# Fitting a nanobody to a toluene tolerance protein

How can a binder cover greasy side chains while satisfying the charged groups beside them? This largely helical site on the toluene tolerance protein from Hyphomicrobiales mixes leucines and aromatic rings with lysine, arginine and glutamate, which are costly to strip of water.

The target sequence: MRTWFNRSCLPAKAWAGMALAALVALSLVKAPADARPSSGKPADPAVAFMEQVARDLLAGARTQSPILLSNAVKRYGDVNYIGSYSLGTYRAKLSQADRPIYLNGMVRFIGRYAATQVPKYPVVKYELMSPSIQGGSGIMVDSKITLRDGSQYDVRWLLVKVGNTYRVRDAMVYGFWVTPFLKQLFETYIGEQGGDVKALVVVLNR

The starting nanobody: QVQLVESGGGLVQVGGSLRLSCVVSGSVFDFYDVGWYRQAPGKRREMVADIFVFGITDYAGSVKGRFTISRDNAKKTSYLQMNNVKPEDTGVYYCRLESSTDYWGQGTQVTVSS

In silico complex, binder last:
Amino acid sequence: MRTWFNRSCLPAKAWAGMALAALVALSLVKAPADARPSSGKPADPAVAFMEQVARDLLAGARTQSPILLSNAVKRYGDVNYIGSYSLGTYRAKLSQADRPIYLNGMVRFIGRYAATQVPKYPVVKYELMSPSIQGGSGIMVDSKITLRDGSQYDVRWLLVKVGNTYRVRDAMVYGFWVTPFLKQLFETYIGEQGGDVKALVVVLNR
Amino acid sequence: QVQLVESGGGLVQVGGSLRLSCVVSGSVFDFYDVGWYRQAPGKRREMVADIFVFGITDYAGSVKGRFTISRDNAKKTSYLQMNNVKPEDTGVYYCRLESSTDYWGQGTQVTVSS
Repeated sequence: MRTWFNRSCLPAKAWAGMALAALVALSLVKAPADARPSSGKPADPAVAFMEQVARDLLAGARTQSPILLSNAVKRYGDVNYIGSYSLGTYRAKLSQADRPIYLNGMVRFIGRYAATQVPKYPVVKYELMSPSIQGGSGIMVDSKITLRDGSQYDVRWLLVKVGNTYRVRDAMVYGFWVTPFLKQLFETYIGEQGGDVKALVVVLNR
Repeated sequence: QVQLVESGGGLVQVGGSLRLSCVVSGSVFDFYDVGWYRQAPGKRREMVADIFVFGITDYAGSVKGRFTISRDNAKKTSYLQMNNVKPEDTGVYYCRLESSTDYWGQGTQVTVSS
């Protein structure tokens, strides 16, 4: 009776960790083609935003830099939403004083973990699809990512509009959204620590 | 300081089973991928299995379907269940915590006899 929720119920195919790495590792096969914009039409504003995200993620990936990857997450990510969502049932236990420390720690963890994934998923090519897709949860930008070994992955980026720009709220790889995994990781760790949310804040900032 | 200690190695007959354990101390186990590697005499160390932070696994082709990696974050322990072992599975088995600083255990010997 345990087959529904065992660890192998996640696709046991060999794309582990790739969901988080896909947020951060992109290639410049389509380098700044300054003289030849595709089709000559202006990019969708959400797609144009994702071009900026992809450029900064690639810079961090090329150097395997946790700092550059963290900076990209901080600059482009919907950090407040991601951070609050990821605390799940423990959200109310996070003190106001610890909130900025927690959010910074989460960003740094994402950057560090992404950096470790770059050698496992060396991206050589990406393509952003246009136009973006308006949905009930926000704006989606689809992409195709090609690894050095020729493997290809579809990544769907979920964006929300913030003022005159966008933030990345989530990404979907192989039909799985990434932020539920982050929430499960954080809730599990806090539970192991007897419900002590500060223990999570400390570990994320190591 | 992070320390990794493997245990559970020993002598096992061809077709038998063995379970290896890797206990991790002094750091945050939950936030790192865990790998199991093996080294046969005269050969280089090779990856056997990997379990990611989110619980997803990857296996070397030579052990797929026979070996199962798992992790118990509450116990800060990774397990490698070895079933239907073969003579080529003989070697020293190491666990590794993937971080900017490579952390390795000291290894545990597995010997498969006929």

Numbering is sequential along each chain and follows no antibody scheme. All structures and binding outcomes here are computed predictions, not measurements. Each candidate makes replacements in the baseline, the best nanobody so far, and is compared with it.

## The CDR1 and CDR2 surface

Q: Binder F31 sits among target F109, L185, F186, Y189, L200, V203 and L204. What does F to H at position 31 do?

A: Predicted affinity decreases sharply, and no reliable pose emerges. Histidine is probably too polar for this hydrophobic pocket.

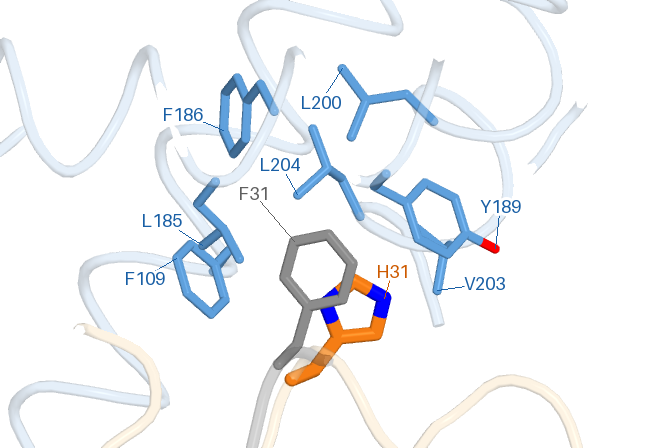
F to H at position 31, overlaid on the earlier pose near target F109 and F186, with the old side chain gray, the new orange and target residues blue. Here and below, any dashes link polar atoms that lie close in one sampled model; the text follows the consensus of the predictions, so the two can differ.

Q: Binder D50 pairs with target K120, and F52 rests on target A16. What about D to A at position 50 with F to Y at position 52?

A: The pair is predicted to be neutral, so the baseline stays. Target K120 loses its salt bridges to binder D50 and E98 but meets the new tyrosine, while binder F54 gains target A16 and Y113. Added packing may offset the lost charge pairs.

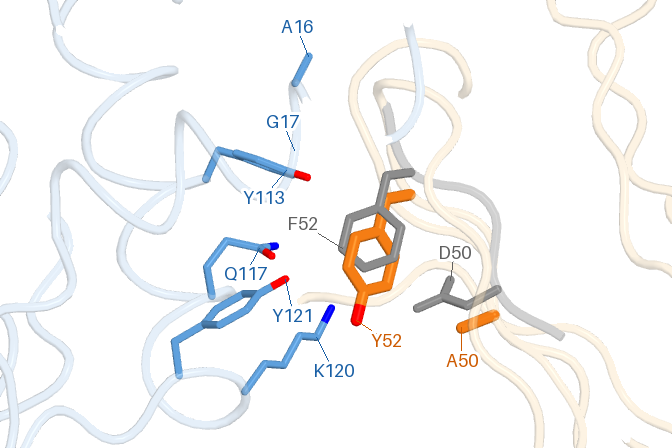
F to Y at position 52 and D to A at position 50, near target A16 and K120.

Q: Binder D30 touches target Y189, near the like-charged E192, while binder V53 meets target Y113 and L185. How does D to E at position 30 fare with V to Y at position 53?

A: The candidate ranks far lower and cannot be placed confidently. Tyrosine may crowd the interface, though the longer acid could also contribute.

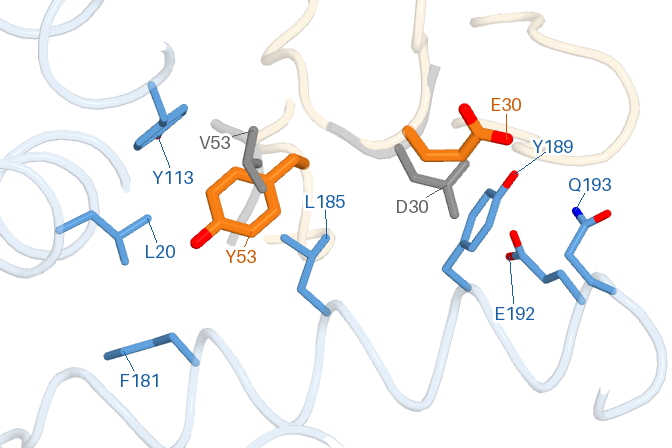
V to Y at position 53 and D to E at position 30, near target Y113, L185 and E192.

Q: Binder F31 fills its pocket, and I56 touches target A16. What follows F to E at position 31 with I to M at position 56?

A: The predicted effect is strongly negative, with no dependable pose. Burying a charge is the likeliest cause, although methionine is not tested alone.

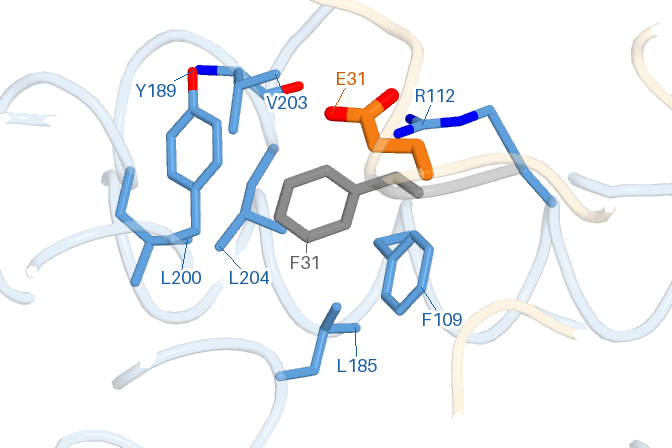
F to E at position 31, overlaid on the earlier pose near target F109 and L200.

Q: Binder V28 grazes target V203 and R206, and binder F54 lies against target L20, F181 and L185. What of V to R at position 28 with F to L at position 54?

A: Predicted affinity decreases greatly, and the pose is uncertain. Either lost aromatic surface or the bulky new charge could be responsible.

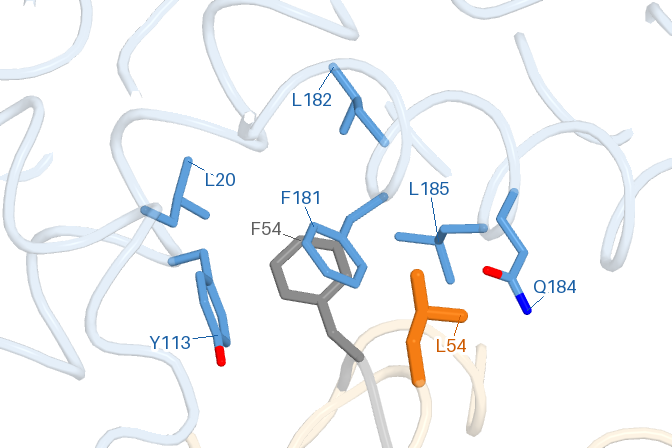
F to L at position 54, overlaid on the earlier pose near target L20, F181 and L185.

## Around target K120

Q: Binder D33 hydrogen-bonds to target Y113 and Q117 and forms a salt bridge with K120. What does D to S at position 33 bring?

A: It is predicted to be highly deleterious, leaving no convincing pose. Serine presumably lacks the reach and charge for this network.

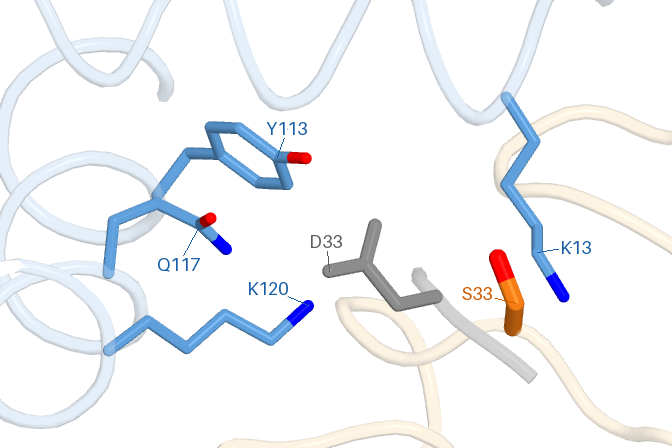
D to S at position 33, near target Y113, Q117 and K120.

Q: Binder S27 brushes target R206, and E98 in CDR3 pairs with target K120. How about S to P at position 27 with E to S at position 98?

A: This candidate ranks far lower, its placement unresolved. Proline may distort CDR1, or the missing acid may matter, though an earlier candidate loses that bridge at no net cost.

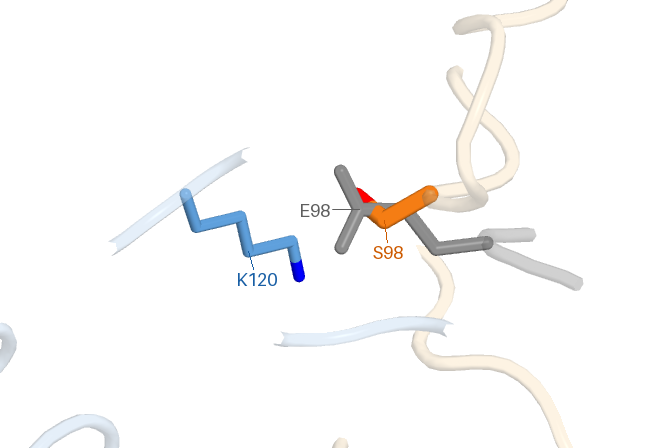
E to S at position 98, near target K120.

## The rim of the interface

Q: Binder V28 skims target V203 and R206, while binder S100 has no lasting contact. What comes of V to T at position 28 with S to Q at position 100?

A: Predicted affinity increases, and both replacements enter the baseline. T28 packs against target Y189 and V203 and hydrogen-bonds to R206, while Q100 reaches target P66. Together these apparently outweigh binder F54 losing target L20 and framework K76 losing its bridge to target E192.

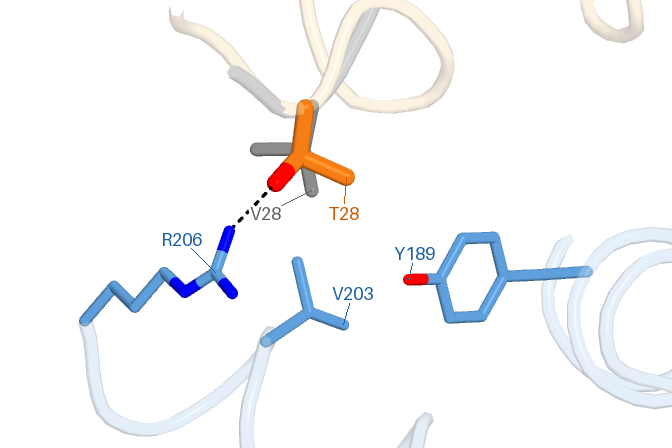
V to T at position 28, near target Y189, V203 and R206.

Q: Binder F52 now lies against target A12 and Y121. What does F to L at position 52 change?

A: Predicted affinity is about unchanged, and the baseline stands. Leucine only grazes target G17, Y113 and K120, while binder F54 regains target L20. The ring at position 52 seems dispensable.

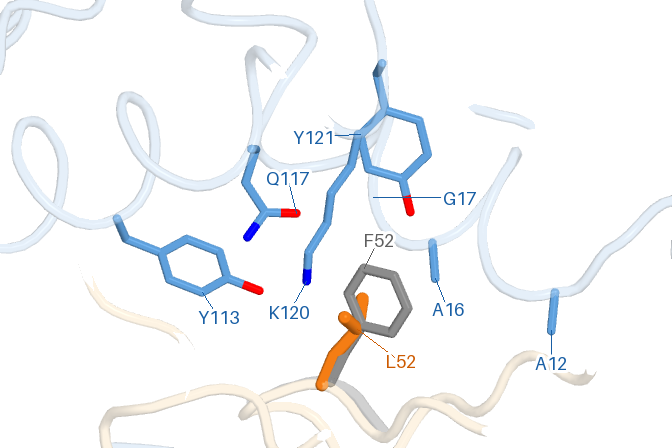
F to L at position 52, near target A12, G17 and Y121.

Q: Binder T28 contacts target Y189, V203 and R206, and binder S99 brushes target T116. What happens with T to V at position 28 plus S to T at position 99?

A: The predicted effect is positive, making this the baseline. V28 and T99 only graze target V203 and T116, respectively. However, binder Y32 gains a hydrogen bond to target R112 and packing with T116, and binder F54 recovers target L20. The benefit may be indirect, and the hydroxyl at position 28 appears unnecessary.

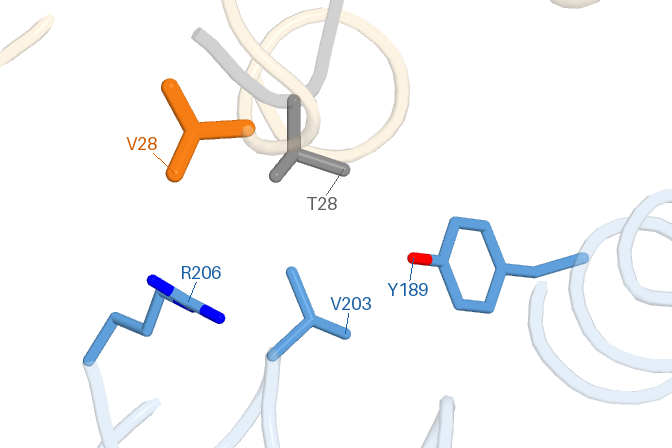
T to V at position 28, near target Y189, V203 and R206.

## CDR2 and the charged contacts

Q: Binder F54 meets target L20, F181 and L185, and binder T99 skims target T116. What about F to D at position 54 with T to A at position 99?

A: The pair is predicted to be severely deleterious, with no trustworthy pose. An acid probably suits this greasy patch poorly, though alanine may share the blame.

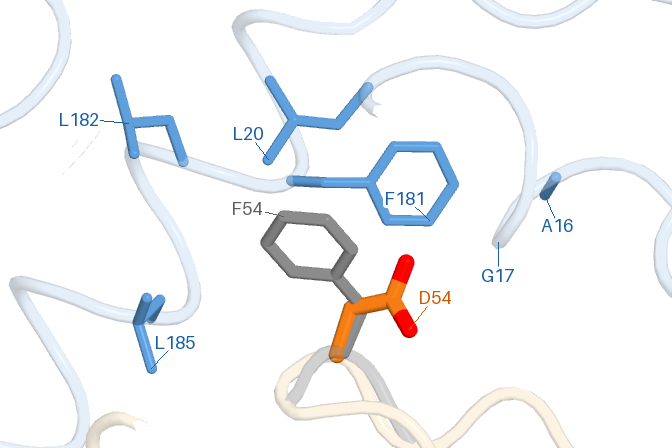
F to D at position 54, overlaid on the earlier pose near target L20, F181 and L185.

Q: Binder D50 bridges to target K120, and binder F52 now touches target G17 and Y121. How does D to G at position 50 fare with F to Y at position 52?

A: It ranks lower. The pose shifts: Y52 meets target W4 and G17 and hydrogen-bonds to Y121, and binder M47 also reaches W4. These gains seemingly fail to repay the lost bridge or glycine's added flexibility.

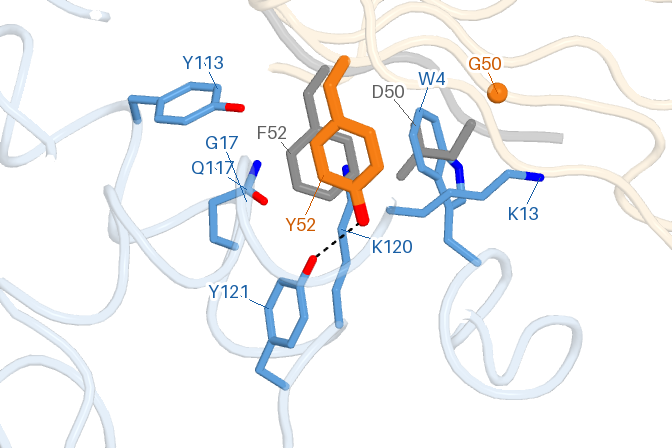
F to Y at position 52 and D to G at position 50, near target W4, K120 and Y121.

Q: Binder S27 lightly touches target Y189, V203 and R206, while binder D33 engages target Y113, Q117 and K120. What follows S to P at position 27 with D to N at position 33?

A: Predicted affinity decreases steeply. P27 rests on target R206, and binder Y32 loses target T116. N33 keeps the hydrogen bonds but not the salt bridge, suggesting that charge matters, although proline confounds the comparison.

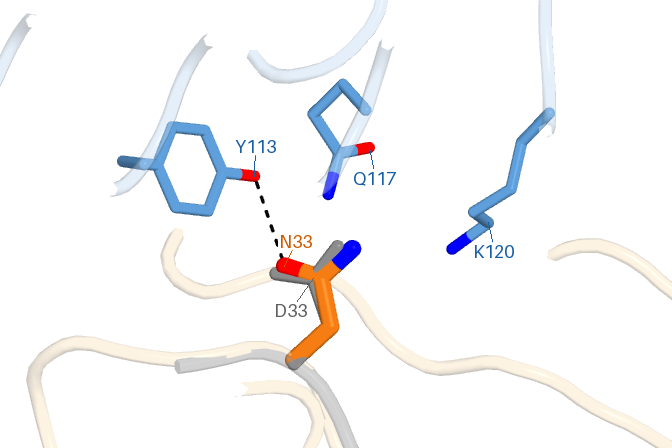
D to N at position 33, near target Y113, Q117 and K120.

Q: Binder D33 holds that same network, and Q100 touches target P66. What of D to Y at position 33 with Q to S at position 100?

A: The predicted effect is strongly negative, and no clear pose results. A bulky neutral ring probably disrupts the network, and shortening Q100 may add to the cost.

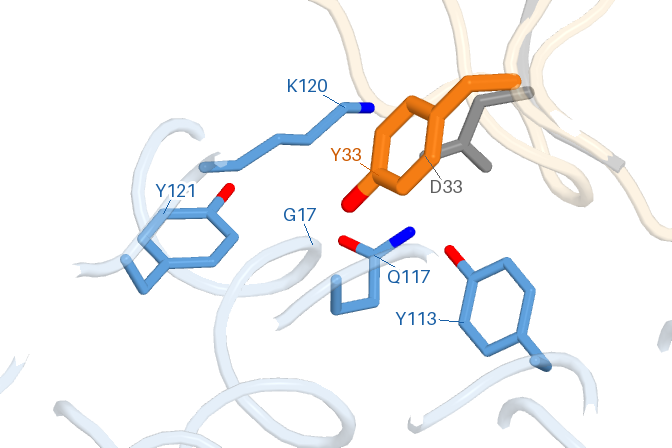
D to Y at position 33, overlaid on the earlier pose near target Y113, Q117 and K120.

Q: Binder F52 still contacts target G17 and Y121. What does F to N at position 52 do?

A: The candidate ranks higher and becomes the baseline. N52 merely brushes target A16 and Y113, so the contacts do not explain the gain.

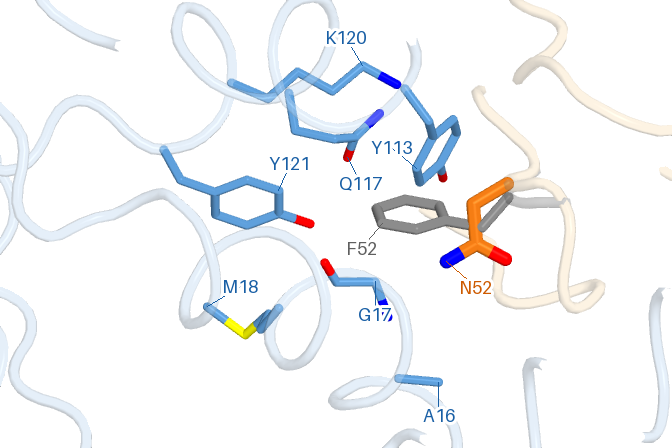
F to N at position 52, near target A16, Y113 and Y121.

## CDR1 against the target helices

Q: Binder F31 occupies the pocket lined by target F109, F186 and their neighbours. How does F to L at position 31 fare?

A: Predicted affinity decreases. Leucine keeps target F109, L185 and V203 but loses F186, Y189, L200 and L204, and binder K76 loses its bridge to target E192. The pocket appears to reward size as well as hydrophobicity.

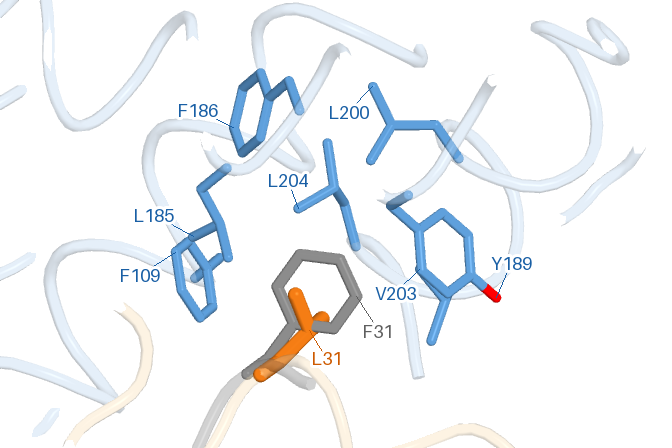
F to L at position 31, near target F109, L185 and V203.

Q: With binder F31 in that pocket and I56 against target K13 and A16, what comes of F to S at position 31 plus I to L at position 56?

A: The pair ranks far lower. S31 scarcely reaches target F109, Y113 and V203, and L56 keeps only target A16. Binder Y32 and K76 lose their polar links to target R112 and E192. The emptied pocket is the likely main cost.

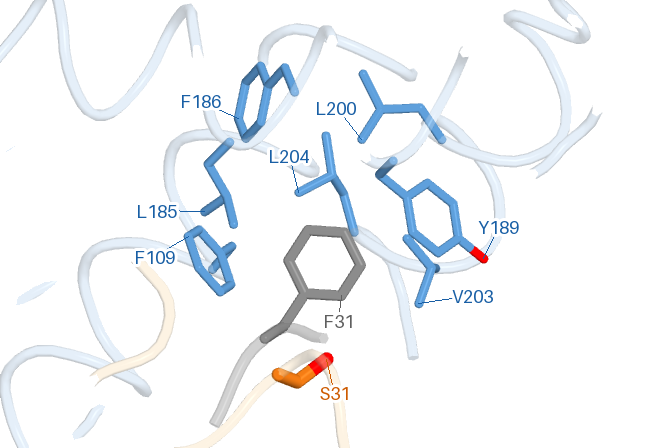
F to S at position 31, near target F109, F186 and V203.

Q: Binder D33 links target Y113, Q117 and K120. What happens with D to E at position 33?

A: It is predicted to be strongly deleterious. E33 keeps the salt bridge but loses the hydrogen bonds, and binder Y32 loses target T116. Charge alone seems insufficient when the side chain is longer.

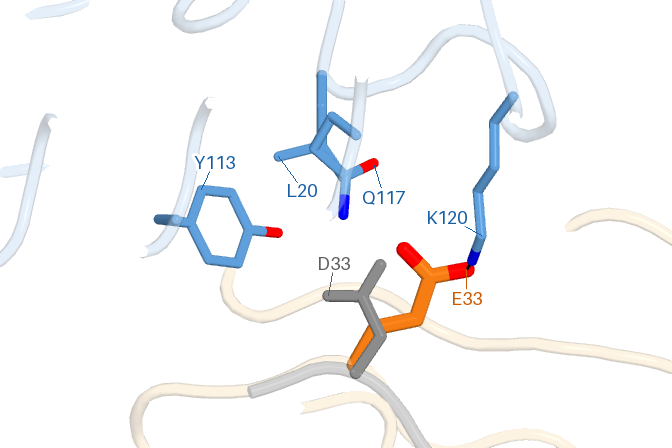
D to E at position 33, near target Y113, Q117 and K120.

## The interface as a whole

The best design carries F to N at position 52, S to T at position 99 and S to Q at position 100. It ranks far higher than the start, with a confidently predicted interface.

Its sequence: QVQLVESGGGLVQVGGSLRLSCVVSGSVFDFYDVGWYRQAPGKRREMVADINVFGITDYAGSVKGRFTISRDNAKKTSYLQMNNVKPEDTGVYYCRLETQTDYWGQGTQVTVSS

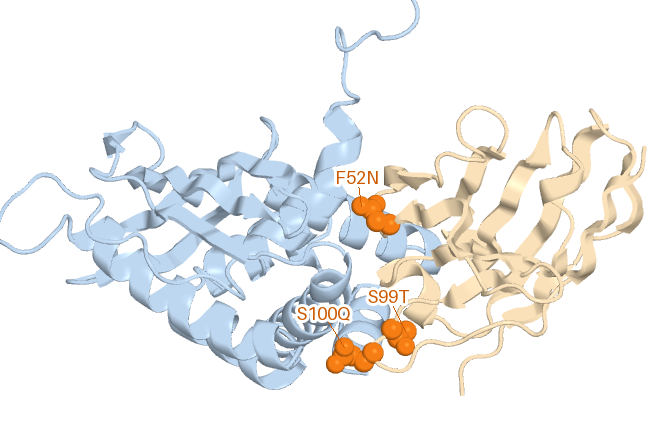
The final complex, with the target pale blue, the binder pale orange and side chains that differ from the start as orange spheres.

What does this target want from a binder? The predictions favor a large nonpolar ring, F31, in the hydrophobic pocket and a short acid, D33, against target Y113, Q117 and K120. Paired replacements suggest, less firmly, keeping a compact V53 and an aromatic F54 beside target L185.

The rim allows more freedom. There the predictions favor a small polar N52, with T99 and Q100 in CDR3, although those two each arrive with another replacement. They disfavor polar or smaller residues at position 31 and changes of length or charge at position 33. With less certainty, they also argue against proline at position 27, glycine at position 50 and an acid at position 54.